# A nanobody against a PqqD family protein

An arginine stands out from a helix of the target, a PqqD family protein from Hyphomicrobiales, beside a hydrophobic patch and the edge of a β-strand. This was the site for a 116-residue nanobody. All structures and binding changes described here were computed predictions, and none was checked by measurement.

Target sequence: MDSAARIRQANNQVSCDLDEETVILHLENSLYYGTDRVGACIWEALRRPARIDDICAAVMERFEVDEDRCRADVAKFLDRLRAAGLLDVIA

Starting nanobody: EVQLVESGGGLVQAGGSLRLSCAASGSVSSDDAMGWYRQAPGKQRVVVASITSTPLTEYSNSVKGRFTISRDNAKNTVYLQMNSLKPEDTAVYYCWLQNTGGNEYWGQGTQVTVSS

Structure prediction before any mutation:
């Protein structure tokens, strides 16, 4: 994903936080998605348009993880969210 | 090449539990997505649950709250804990893996039969 791209939560879902984890319901396909605490942090950072660097900064502020691992994990998570139809990419 | 070996299927009474396991071998990575699909007689194969390496879990609405997917990356093994089983859950359950290149691999399937 281009580091300059801004991304956000898609409109076609609803989500709920529970114990710092997140459950996401896709309104069109009726599939449920769950995250761990790191995934919930990523998802929250996507409530407003964000770049991947902004998302990584938010994760590293809350969790002890090195930058290279964090960037790799965030990129994979975003790719899965996009494949699930849960992200909007805003140029 | 990827080989998927399922275990844990069987016959169980309604309300009971089963745990499915699927071990992946060959050209596998902890970055691959893994999961379970099922196929009832005369129906299409449909997703039950899936999980990625940075865990994003996915569940069919029909199994939410009853089934839990988990993964042991050190063993390249995915598990499906199935609780509160219903006759409608009767199906052949297939292990599924998708690598980062988008190639999909399937196990041979394991029969789960839930009697009323």
């Amino acid at each position: 994903m281009d580091s300059a791209a801004r991304i956000r939560q898609a409109n076609n879902q609803v989500s709920c936080d529970l114990d710092e984890e997140t459950v996401i319901l896709h309104l069109e396909n009726s599939l449920y998605y769950g995250t761990d605490r790191v995934g919930a942090c990523i998802w929250e950072a996507l409530r407003r348009p964000a770049r991947i660097d902004d998302i990584c900064a938010a994760v590293m502020e809350r969790f002890e993880v090195d930058e290279d691992r964090c960037r790799a994990d965030v990129a994979k998570f975003l790719d899965r969210l996009r494949a699930a139809g849960l992200l909007d990419v805003i140029a | 090449e990827v080989q998927l070996v399922e275990s844990g299927g069987g016959l169980v009474q309604a309300g009971g539990s089963l745990r499915l396991s699927c071990a992946a071998s060959g050209s596998v990575s902890s970055d691959d997505a893994m999961g379970w699909y099922r196929q009832a007689p005369g129906k299409q194969r449909v997703v039950v649950a899936s999980i990625t390496s940075t865990p994003l879990t996915e569940y069919s609405n029909s199994v939410k709250g009853r089934f839990t997917i988990s993964r042991d990356n050190a063993k390249n093994t995915v598990y499906l804990q199935m609780n509160s089983l219903k006759p409608e859950d009767t199906a052949v359950y297939y292990c599924w893996l998708q690598n980062t290149g988008g190639n999909e691999y399937w196990g041979q399937g394991t029969q789960v039969t839930v009697s009323s």

Residues are numbered sequentially along each chain, not by an antibody scheme. At the start, the binder's CDR2 paired with the target strand at Y32 and G34 and lay against the helix carrying K76, F77, L81 and that arginine, R80. Each round made substitutions in the template, the best design so far, and was compared with it.

## The strand edge

Round 1 made E58Y in CDR2, where the glutamate had rested against the target's L31 and Y33 and hydrogen-bonded to Y33. The variant ranked far lower and could not be placed reliably on the target. The ring may have been too bulky, or a poor replacement for the carboxylate as a partner to Y33.

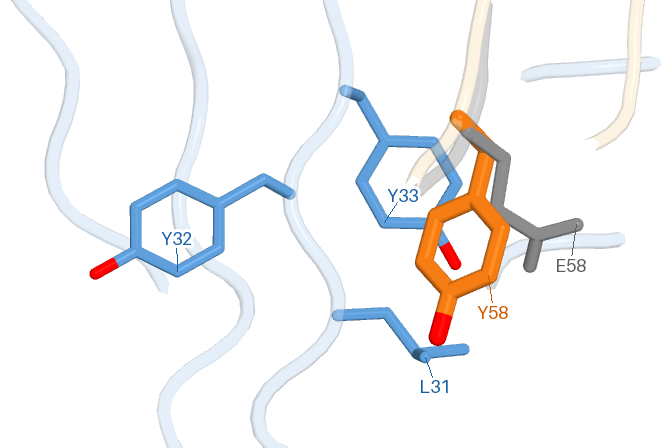
E58Y laid onto the earlier pose near L31, Y32 and Y33, with the old side chain gray, the new one orange and target residues blue. Each close-up shows one of several predicted models, with close polar atoms joined by dashes; only those that persist from model to model count as bonds in the text.

Round 2 tried T57I next door. The threonine had bonded to the backbone of the target's G34 through both its main chain and its hydroxyl. This was a predicted loss, with no dependable pose. Isoleucine keeps the β-branch but is larger and has no hydroxyl, and either difference could have disturbed the strand pairing.

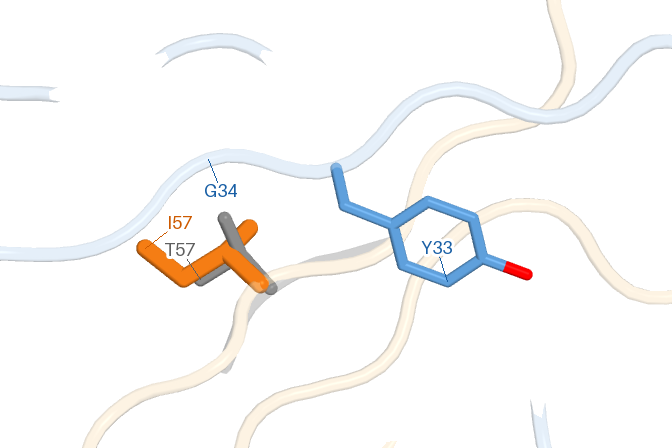
T57I beside the target's Y33 and G34.

## The helix face and the adjoining loop

Round 3 combined P55S+Q98E. The CDR2 proline had leaned on the target's D36, while the CDR3 glutamine had only grazed R80. The pair ranked higher and became the template. S55 still lay against D36, and E98 formed a salt bridge with R80. Along the strand, the binder's Y59 took over from N61 in packing against Y32, and N61 made a backbone hydrogen bond with the target's S30. The binder's D31 and L56 stopped packing on K76 and Y33, respectively. Charge pairing and a more flexible loop were both plausible causes, and this round could not separate them.

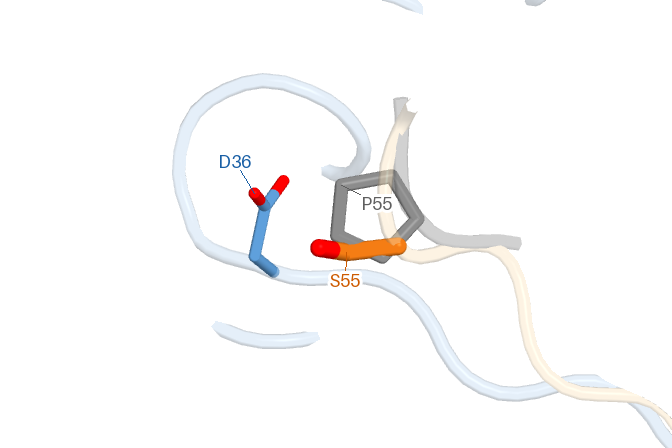
P55S next to the target's D36.

In round 4, L56T replaced the leucine that nestled against the target's F77, R80 and L81. A large predicted loss followed, and the model found no convincing placement. Threonine, shorter and partly polar, probably left this hydrophobic patch poorly filled.

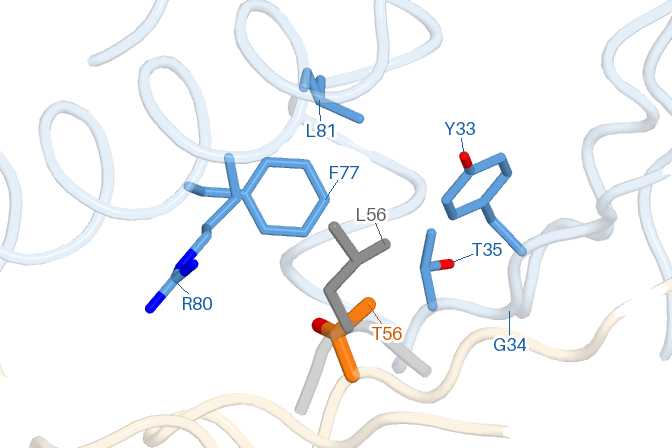
L56T laid onto the earlier pose among the target's Y33, G34, T35, F77, R80 and L81.

Round 5 made E98G at the glutamate paired with the target's R80. It ranked far worse, and the pose became uncertain. Glycine offers no countercharge and may also have loosened CDR3.

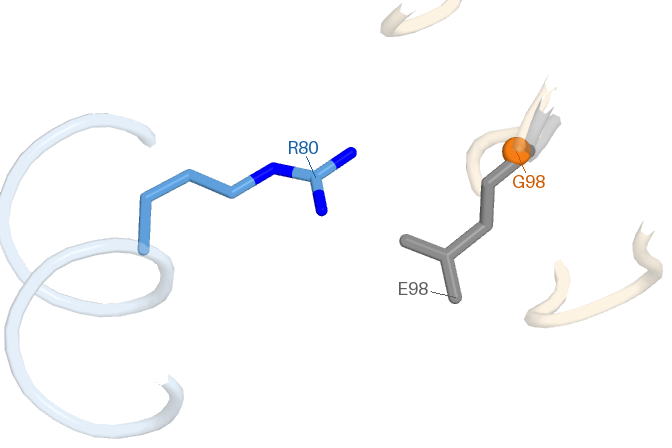
E98G laid onto the earlier pose opposite the target's R80.

Round 6 introduced S53T at a CDR2 serine that just brushed the target's K76. The design ranked lower. T53 made no lasting contact, and the binder's T54 came away from D73, although D31 regained its packing on K76 and L56 on Y33. In this template, the extra methyl apparently shifted the loop without finding a surface of its own.

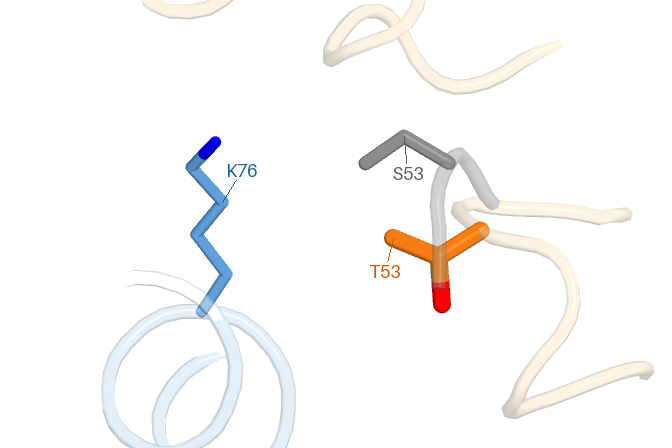
S53T near the target's K76.

With E98K, round 7 reversed the charge of the residue salt-bridged to the target's R80. The predicted loss was large. The lysine held no stable contact, and the binder's T54 again left D73 while L56 reached Y33. A positive side chain facing an arginine would be expected to trade attraction for repulsion.

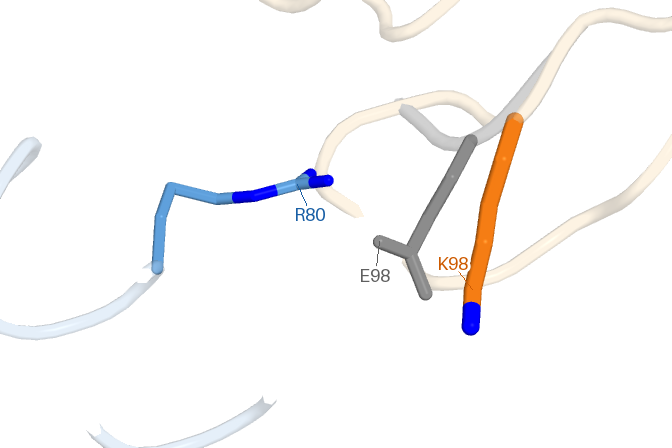
E98K opposite the target's R80.

Round 8 paired T52G+L56H in CDR2. The threonine had lain against the target's R80, and the leucine against F77, R80 and L81. Together they ranked far lower, with no trustworthy pose. Glycine removed packing surface and histidine brought a polar ring to a greasy patch, so either or both could have been responsible.

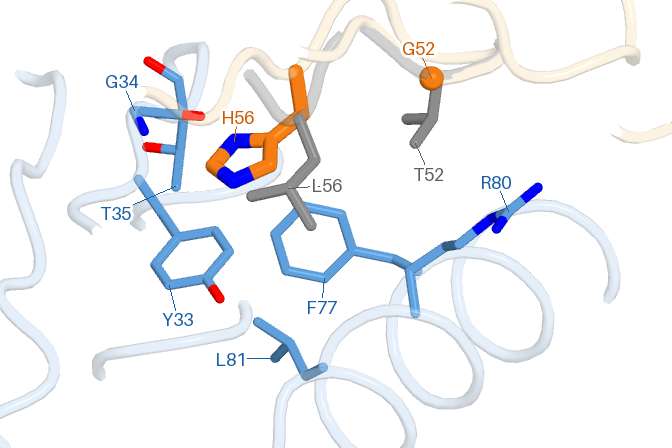
T52G+L56H laid onto the earlier pose near the target's Y33, G34, T35, F77, R80 and L81.

## The strand tyrosine and the arginine's surroundings

Round 9 tested E58D, shortening the side chain that touched the target's L31 and hydrogen-bonded to Y33. The variant ranked far worse and lacked a reliable placement. Since aspartate keeps the charge, this result and E58Y together suggested that glutamate's particular reach and shape mattered.

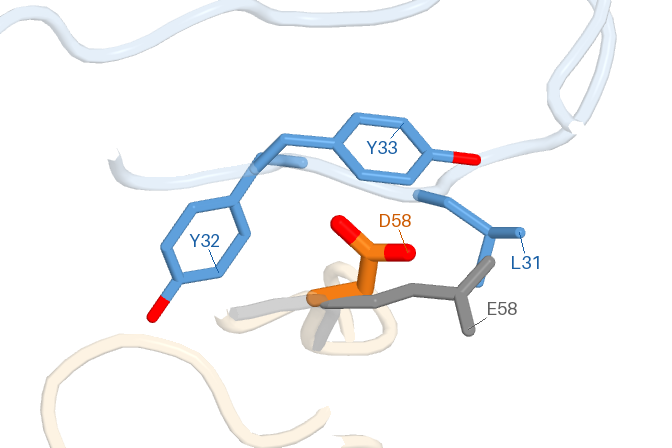
E58D laid onto the earlier pose beside the target's L31, Y32 and Y33.

Round 10 moved to CDR1 with A33L, where the binder's alanine had made only glancing contact with the target's R80. The result was a predicted loss. Leucine touched R80 no more closely, and the salt bridge from E98 disappeared. The larger side chain probably got in the way of that pairing.

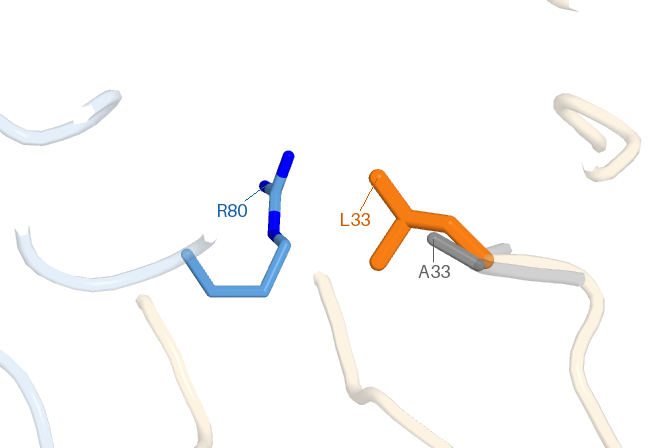
A33L near the target's R80.

Round 11 brought in L56F+E98Y, replacing the leucine on the target's F77, R80 and L81 and the glutamate paired with R80. This design ranked far lower. F56 kept the leucine's partners and added Y33 and T35, but Y98 scarcely reached R80, and the binder's T54 lost D73. Losing the salt bridge fitted the other results at position 98, though phenylalanine was never tested alone and may have contributed.

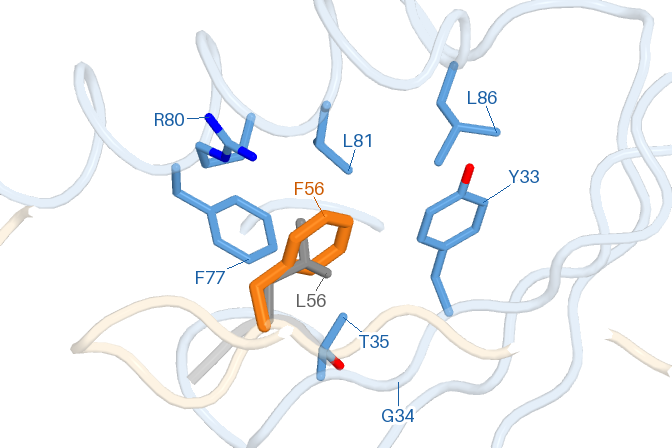
L56F among the target's Y33, G34, T35, F77, R80, L81 and L86.

## The CDR2 turn

Round 12 made T54V at a threonine resting on the target's D73, K76 and F77. The ranking was essentially unchanged, and the template was kept. Valine retained K76 and F77 but gave up D73, while the binder's L56 picked up Y33. The two side chains are nearly the same shape, so the hydroxyl and the D73 contact appeared to matter little.

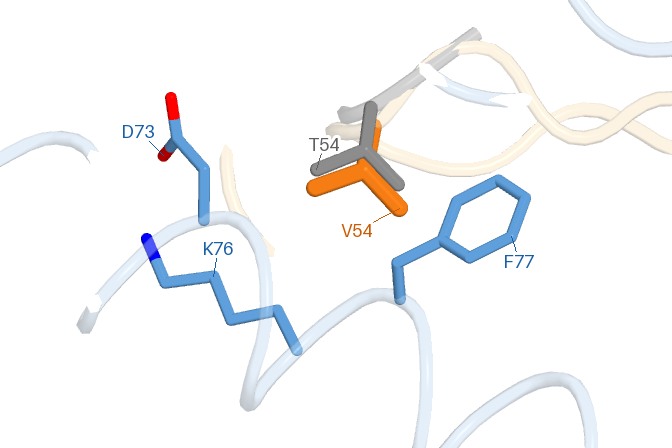
T54V against the target's D73, K76 and F77.

In round 13, T52L replaced the threonine that lay against the target's R80. It gave a large predicted gain and became the template. L52 packed on both Y33 and R80, and its backbone hydrogen-bonded to R80. The loop also resettled: S55 exchanged simple packing on D36 for hydrogen bonds, including one between backbones, and met F77, while L56 reached Y33. The binder's T54 lost D73, and T57 lost its side-chain bond to G34. Leucine probably spanned the gap between the tyrosine ring and the arginine's aliphatic stem, seating the loop more snugly.

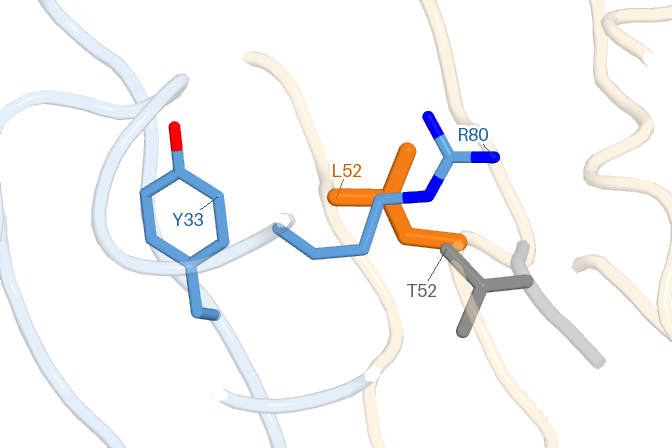
T52L with the target's Y33 and R80.

Round 14 restored the original proline with S55P. The serine had been hydrogen-bonding to the target's D36 through backbone and side chain, and touching F77. The variant ranked worse. Proline packed on D36 and F77 and made a backbone bond to T35, and the binder's T57 recovered its side-chain bond to G34. With neither an amide hydrogen nor a hydroxyl, however, proline could not donate to D36, which likely explained the drop.

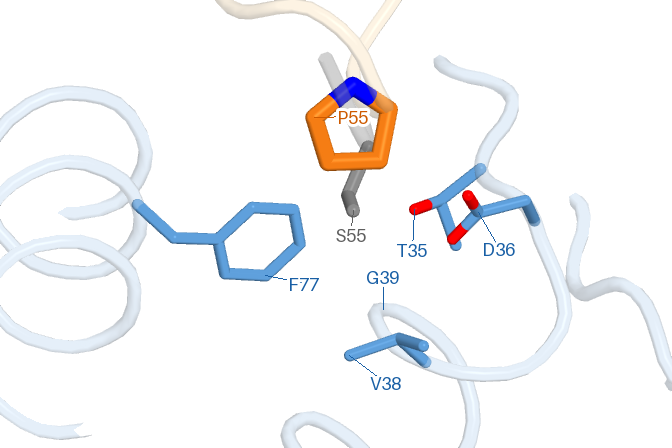
S55P near the target's T35, D36, V38, G39 and F77.

Round 15 tried L52I at the leucine spanning the target's Y33 and R80. The isomer ranked lower. It kept both partners and the backbone bond to R80, but the binder's L56 no longer packed on R80. The contacts explained little here, though branching close to the backbone, as in the original threonine, may have suited this spot less well.

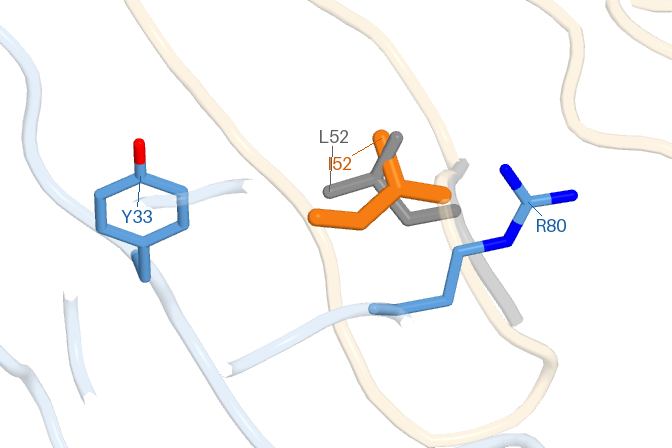
L52I with the target's Y33 and R80.

Round 16 made S55V, again at the serine bonded to the target's D36 and touching F77. This was a predicted loss. Valine kept the backbone bond and packed on both residues, but the side-chain hydrogen bond was gone and the binder's L56 slipped off R80. Together with the proline result, this pointed to a preference for a small hydroxyl beside the aspartate.

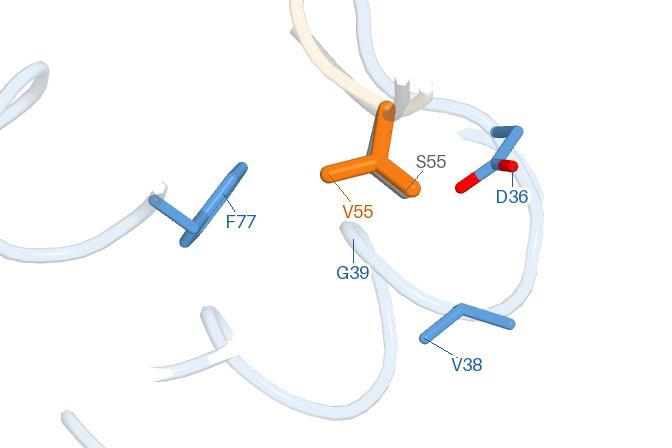
S55V near the target's D36, V38, G39 and F77.

Round 17 repeated S53T on the template that now carried L52, where the serine only skimmed the target's F77. It ranked higher and was carried forward. T53 packed on K76 and the binder's T57 regained its side-chain bond to G34, although L52 lost its backbone bond to R80 and L56 its packing there. The same substitution had ranked lower in round 6, so L52 had probably repositioned the loop enough for the added methyl to reach K76.

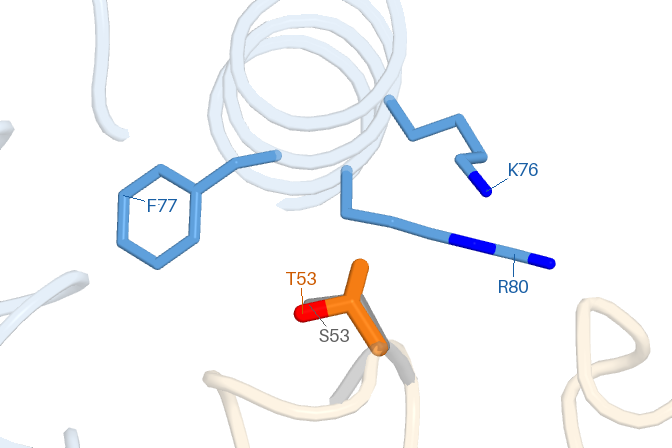
S53T near the target's K76, F77 and R80.

## The interface as a whole

The best design carried T52L+S53T+P55S+Q98E. It ranked far higher than the starting nanobody, and its interface was predicted with confidence.

Final nanobody: EVQLVESGGGLVQAGGSLRLSCAASGSVSSDDAMGWYRQAPGKQRVVVASILTTSLTEYSNSVKGRFTISRDNAKNTVYLQMNSLKPEDTAVYYCWLENTGGNEYWGQGTQVTVSS

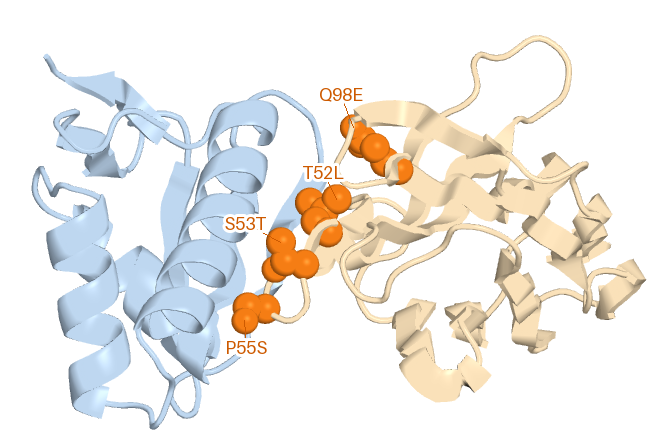
The whole final complex, with the target pale blue, the binder pale orange and the side chains that differ from the start as orange spheres.

The predictions favored a binder whose backbone paired with the target strand, with T57 on G34, Y59 on Y32 and N61 on S30 just beyond it. Along that edge they preferred threonine at binder position 57 and a full-length glutamate at 58 to reach Y33. Leucines at 52 and 56 covered the nonpolar surface formed by the target's Y33, F77, L81 and the stem of R80.

Around this core, the favored side chains were glutamate at 98 to pair with R80, serine at 55 to hydrogen-bond with D36, and a small alanine at 33. Threonine at 53 helped only once L52 was present, and position 54 accepted threonine or valine. The binder's D31 also kept a salt bridge with K76, but was never varied.

The predictions argued against removing or reversing the charge at 98, shortening the acid at 58 or replacing it with a ring, and putting a small polar residue at 56. They also disfavored bulk at 33, isoleucine at 57, β-branching at 52, and proline or valine at 55.